A binder to this site on a bacterial ABM domain-containing protein faced a mixed, largely helical surface, where tryptophan, methionine and proline side chains lay among acidic and basic ones. The chemical problem was to cover nonpolar groups without stranding charges away from water. All structures and outcomes described here came from computation, and none was measured experimentally.

Target sequence: MWRSDDGPILFRNTMRITDGHLEEFRDAVRRAVEFVEAHGPQLMVDVFVDEERMVAHSYQLYRDSDAIREHWQLSDPYIRGVMEHCAVESFEVHGDPDDDIRAGLRPMAEGGVPLTITGRTVGFARFV

Starting nanobody: EVQLVESGGGLVQAGGSLRLSCVASGITLEYAIKAWYRQPPGNERDWVATIFFDQTLAADSVKGRFTVSRDNAKNTLYLQMNSLEPEDTATYYCWDFFKDIWGQGTLVTVSS

Here is the predicted structure of the unmutated complex.
Amino acid sequence: MWRSDDGPILFRNTMRITDGHLEEFRDAVRRAVEFVEAHGPQLMVDVFVDEERMVAHSYQLYRDSDAIREHWQLSDPYIRGVMEHCAVESFEVHGDPDDDIRAGLRPMAEGGVPLTITGRTVGFARFV
Amino acid sequence: EVQLVESGGGLVQAGGSLRLSCVASGITLEYAIKAWYRQPPGNERDWVATIFFDQTLAADSVKGRFTVSRDNAKNTLYLQMNSLEPEDTATYYCWDFFKDIWGQGTLVTVSS
């Protein structure tokens, strides 16, 4: 069980899927998730698509800020492959990412992409 | 020995265009997040534009006029500046998130 900000960091990213690109988006996401399952640092990645709204939600759990940086560097071609078919509509960050991660997201917020960072009160994870 | 080197600045008349380049050396690419900033004479550094993986954003003051792009094969970040105004006069810097490094800057002067 984690208390306060000493636990992992959860990203919930909302992506607007480019009109007419639903299948390409699904294929790119599948390739990216397969890559990070095999090689990435995330404790969890789960992606959900609302076809009627053409919106996807990605949930990614990281042990710490170093894991976030590792993913952004290691997975760059796969992230870009997904983003050819969507744009990030919002970032929701839960936990306490370090100042470098905050700085990396700040220009997106300055450009009008909603960003929220909310500290942990309490939590745990159990995976079967 | 990681370096970012900006180039392409100079004197241009209002309404003109310039393309700035930022070449990275001494690293194998950290492509994800890069940005252009500018420092007008006597002022603080201001954000101009960001590339976040494949998503680009620009400050309201330059939207529609400035475009950021990159060429991964050349390890280069670009800023295409169109319809330049005297208020765009500044030293322009590129910034790399992962190494938290800045270039030395390239001066753009826009005359009336």

Residues are numbered sequentially along each chain, not by an antibody scheme. Each candidate carried substitutions in the binder and was compared with the reference, the best design up to that point.

## Candidate 1

I33->M and F52->R changed the binder residues lying against target W72 and target F91, L105 and M108, respectively. The candidate greatly underperformed in silico and was dropped. It could not be placed reliably, perhaps because arginine brought a charge into a nonpolar patch.

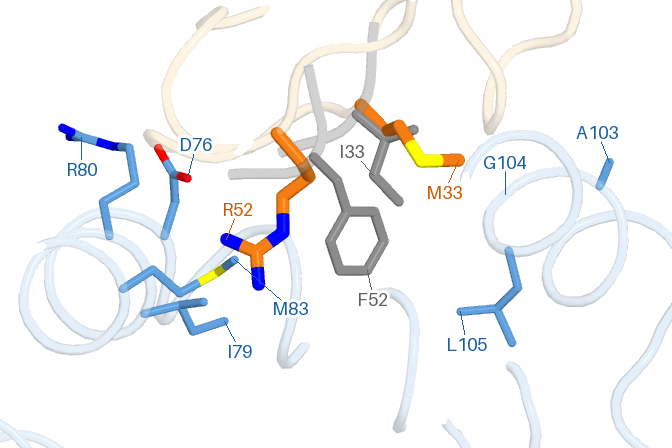
F52->R and I33->M are overlaid on the earlier pose, with old side chains gray, new ones orange and target residues, including M83 and L105, blue. Only one of the repeated predictions is pictured each time, with dashes for its possible hydrogen bonds; the discussion ignores those that don't recur across predictions.

## Candidate 2

L57->Y replaced a leucine touching target M108 and G111, and F97->Y a ring contacting target R69, W72, D100, I101 and G104. Predicted to bind more tightly, this candidate became the reference. Binder Y57 additionally reached target P107 and V113, while binder Y97 hydrogen-bonded to the backbone of target D100. Either the broader coverage or the added bond may have helped.

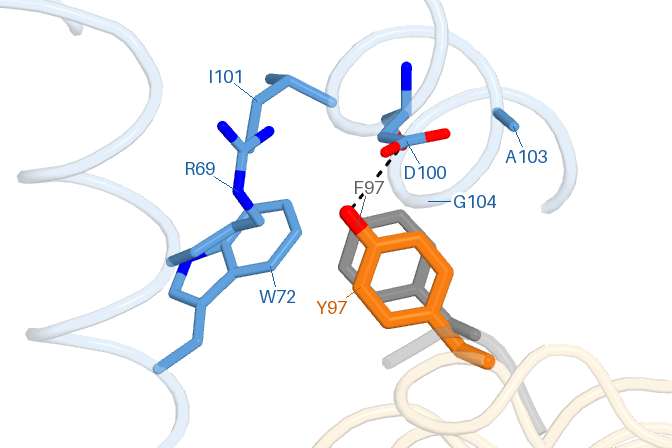
F97->Y is shown with target W72, D100 and G104.

## Candidate 3

F52->M altered a contact with target W72, M83, L105 and M108, and D54->N a salt bridge to target R80. The pair outperformed the reference in silico and was carried forward. Binder M52 only grazed the target, whereas binder N54 hydrogen-bonded to the backbone of target R80. A neutral amide may also have been better suited to the vicinity of target E84.

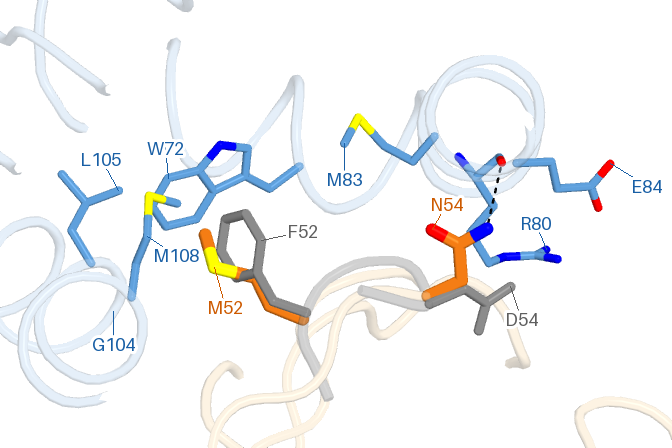
F52->M and D54->N are shown with target R80, E84 and L105.

## Candidate 4

E30->L, Y31->K and A32->P changed three CDR1 residues that lightly brushed target D76 and its neighbors. Tighter binding was predicted, and all three were kept. Binder K31 hydrogen-bonded to target Q73, binder P32 rested against target D76, and binder L30 made no lasting contact. Proline may also have stiffened the loop.

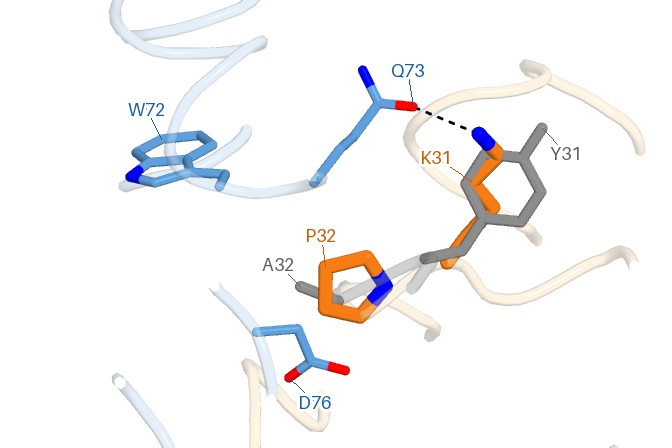
A32->P and Y31->K are shown with target W72, Q73 and D76.

## Candidate 5

I33->G and Y97->G replaced two residues contacting target W72, the tyrosine also bonding to target D100. The candidate was predicted to bind far more weakly, so the reference stood. The binder shifted, and the glycines merely skimmed target G104 and A103, suggesting that side-chain bulk at one or both positions had held it in place.

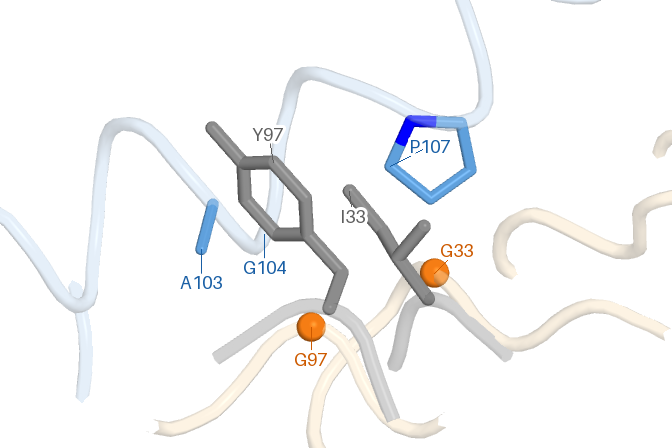
Y97->G and I33->G appear near target A103, G104 and P107, with the old binder overlaid on the new pose.

## Candidate 6

K31->S, P32->N and Y57->V altered contacts with target Q73, target D76, and target P107, M108 and G111, respectively. This set underperformed by a wide margin in silico and was discarded. No dependable pose emerged, so contacts could not explain the result.

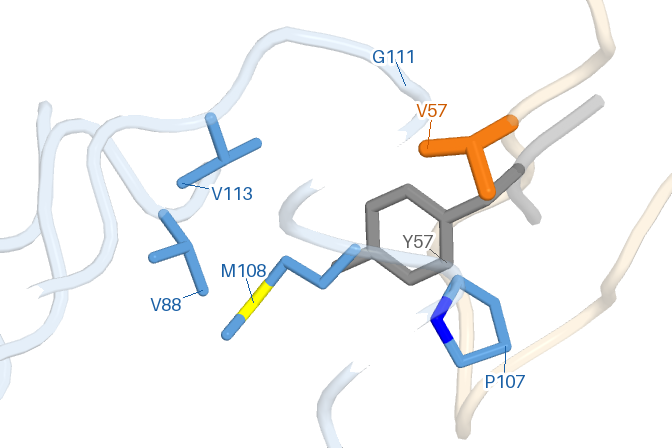
Y57->V is shown with target P107, M108 and G111.

## Candidate 7

F53->Y and N54->S changed residues touching target W72, D76, I79 and R80. Alongside them, Y57->L altered the contact around target M108, and F98->W that with target W72 and Q73. Much weaker binding was predicted, and none was kept. The binding geometry was uncertain, leaving the cause unresolved.

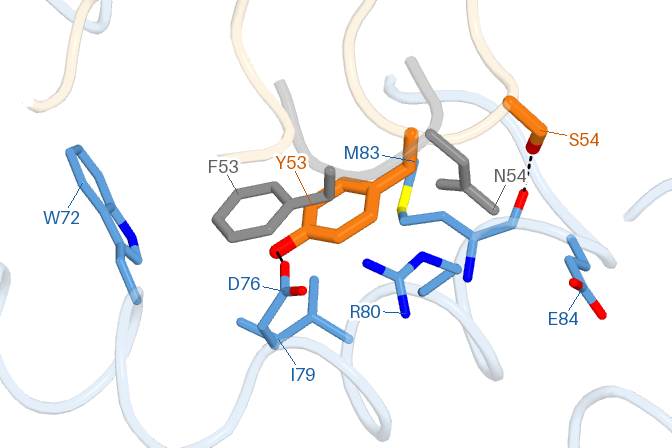
F53->Y and N54->S are shown with target W72, D76, I79 and R80.

## Candidate 8

L30->D, K34->V and K99->D changed residues without persistent target contacts, while F98->M replaced a ring against target W72 and Q73. The candidate outperformed the reference in silico and took its place. Binder D30 formed a salt bridge with target R80, and binder K31 exchanged its bond to target Q73 for a backbone hydrogen bond to that arginine. Binder M98 preserved the ring's contacts, while V34 and D99 stayed off the interface. The new charge pair plausibly contributed, though it was not tested alone.

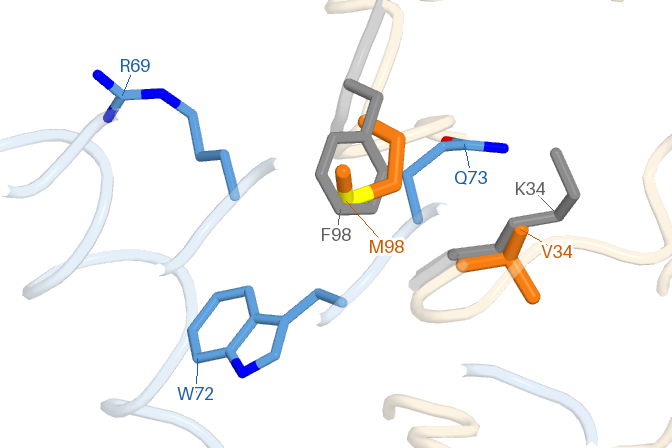
F98->M and K34->V are shown with target R69, W72 and Q73.

## Candidate 9

D30->N altered the salt bridge to target R80, and Y97->R the contacts with target W72, D100 and G104. Predicted to bind more weakly, the candidate was set aside. Binder N30 hydrogen-bonded to target R80, and binder R97 gained a salt bridge to target D100 but left target W72. The new charge pair apparently did not repay the losses.

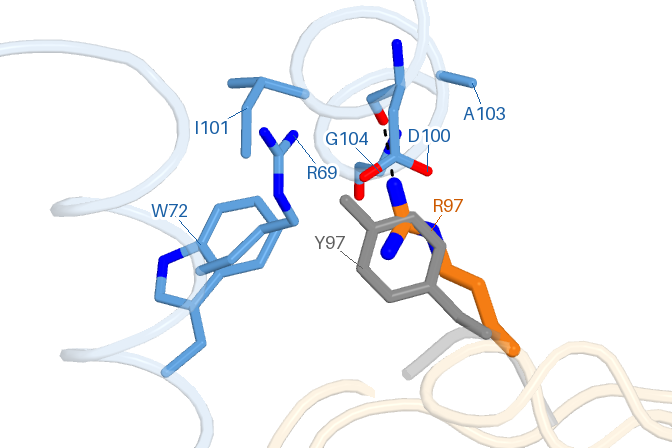
Y97->R is shown with target W72, D100 and G104.

## Candidate 10

F53->L replaced the ring against target W72, D76 and I79, and Y97->E the ring bonded to target D100. The pair underperformed severely in silico and was not retained. No reliable complex was obtained, although repulsion between glutamate and target D100 or the loss of aromatic packing could have been responsible.

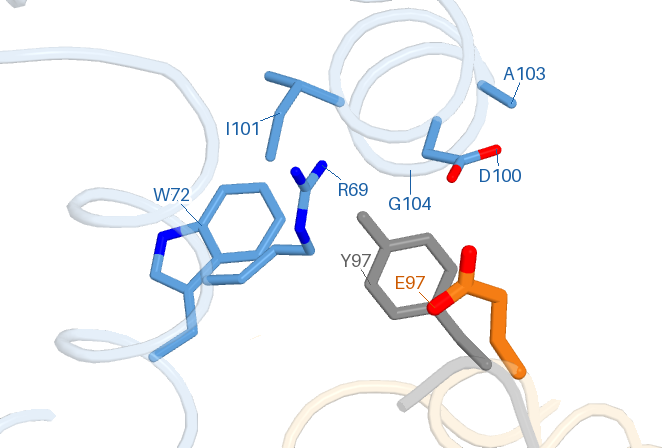
Y97->E is shown with target R69, W72 and D100.

## Candidate 11

F53->I, Y57->D and Y97->I replaced rings whose partners included target I79, M108 and D100, respectively. Predicted binding was far weaker, leaving the reference unchanged. The binder found no well-defined position, possibly because smaller side chains could not cover the same surface or because aspartate faced a nonpolar patch.

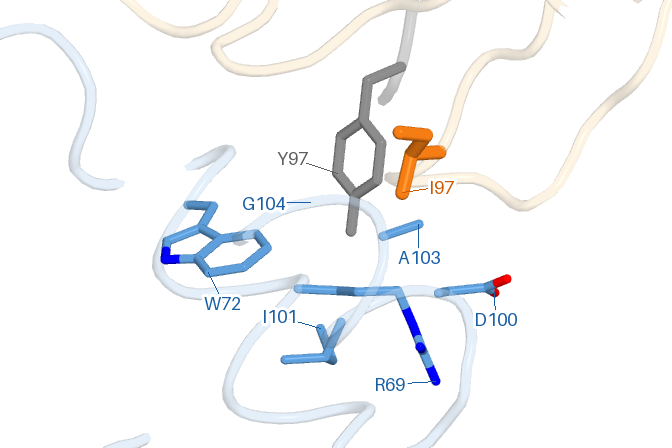
Y97->I is shown with target W72, D100 and G104.

## Candidate 12

T50->L changed a contact with target P107, and M98->Q one with target W72 and Q73. In silico, the candidate greatly underperformed and was dropped. Binder L50 still touched target P107, but binder Y57 no longer did, and binder Q98 lost target W72. Leucine may have crowded the tyrosine, or the polar amide may have suited tryptophan poorly.

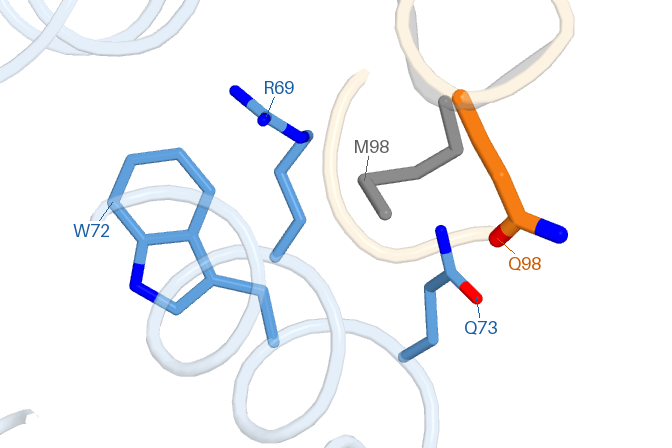
M98->Q is shown with target R69, W72 and Q73.

## Candidate 13

I33->N and Y97->V replaced two partners of target W72, the second also bonded to target D100. The design was predicted to bind much more weakly and was not kept. Binder N33 bonded to the backbone of target G104 instead, while binder V97 made no stable contact. Reduced packing around the tryptophan was a likely cost.

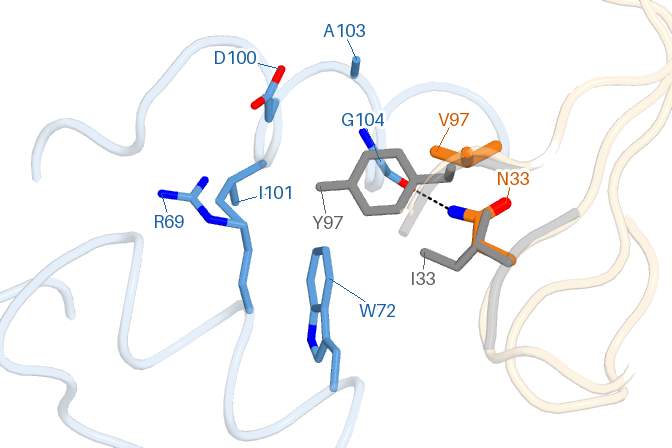
Y97->V and I33->N are shown with target W72, D100 and G104.

## Candidate 14

D30->T, P32->V, T50->M and Q55->K changed partners of target R80, D76, P107 and M83, respectively. The combination underperformed heavily in silico, and the reference stayed. Binder K55 bonded to the backbone of target M83 and C86, and binder M50 reached target M108. However, the salt bridge disappeared, binder V32 touched target W72 in place of binder I33, and binder Y57 lost target P107. These losses seemingly outweighed the gains.

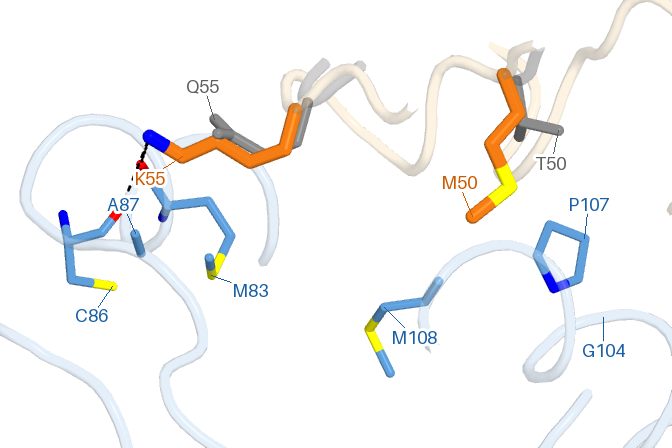
Q55->K and T50->M are shown with target M83, C86, P107 and M108.

## Candidate 15

D30->E, K31->Y, P32->A and M52->F restored starting residues at three positions contacting target R80 or D76 and one grazing target G104 and L105. Far weaker binding was predicted, and the candidate was discarded. Without a trustworthy pose, the loss could not be traced to particular contacts.

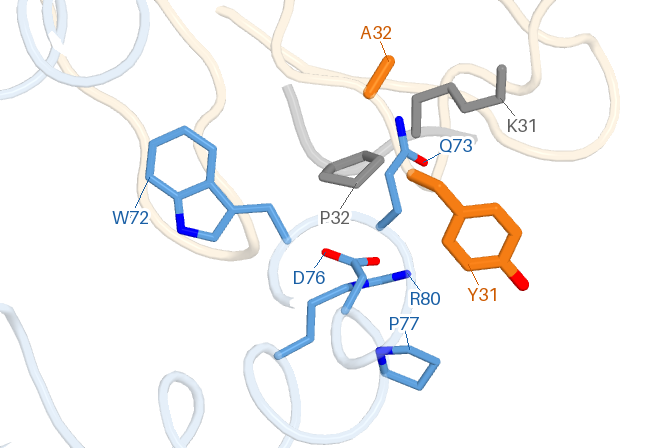
K31->Y and P32->A are shown with target Q73, D76 and R80.

## Candidate 16

K31->N changed the residue whose backbone bonded to target R80, and P32->A the one resting on target D76. This candidate greatly underperformed in silico and was not adopted. Binder N31 lay against target D76, which binder A32 scarcely reached. A more flexible loop was one possible explanation.

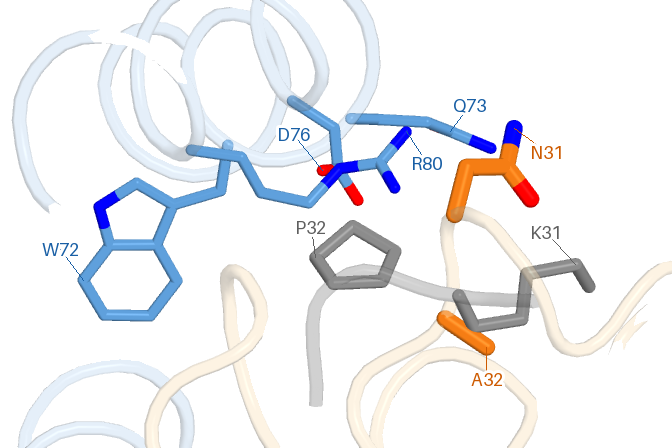
P32->A and K31->N are shown with target D76 and R80.

## The final design and the target's preferences

Candidate 8 was the best design overall and was predicted to bind far more tightly than the starting nanobody. It carried E30->D, Y31->K, A32->P, K34->V, F52->M, D54->N, L57->Y, F97->Y, F98->M and K99->D.

Final sequence: EVQLVESGGGLVQAGGSLRLSCVASGITLDKPIVAWYRQPPGNERDWVATIMFNQTYAADSVKGRFTVSRDNAKNTLYLQMNSLEPEDTATYYCWDYMDDIWGQGTLVTVSS

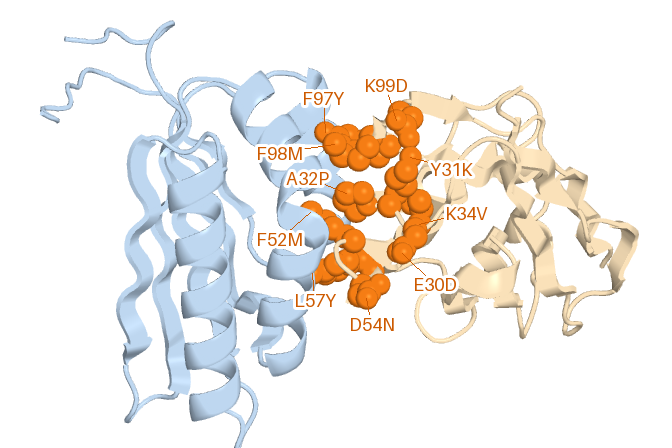
The final complex is shown with the target pale blue, the binder pale orange and side chains differing from the start as orange spheres.

The predictions favored nonpolar packing around target W72, supplied by binder I33, F53, Y97 and M98, with the tyrosine also hydrogen-bonding to target D100. Binder W47, T50 and Y57 covered a second patch around target P107, M108 and G111. At the polar edge, the favored binder paired an acidic D30 with target R80, set a rigid P32 against target D76, and placed the neutral amides N54 and Q55 at target R80 and M83.

Because substitutions came in groups, preferences at single positions remained inferences. The predictions disfavored designs that removed the rings at binder positions 53, 57 or 97, put polar residues at 33 or 98, enlarged 50, charged 52 or gave up proline at 32. Added hydrogen bonds or salt bridges did not rescue designs that lost packing on target W72 from binder position 33 or 97.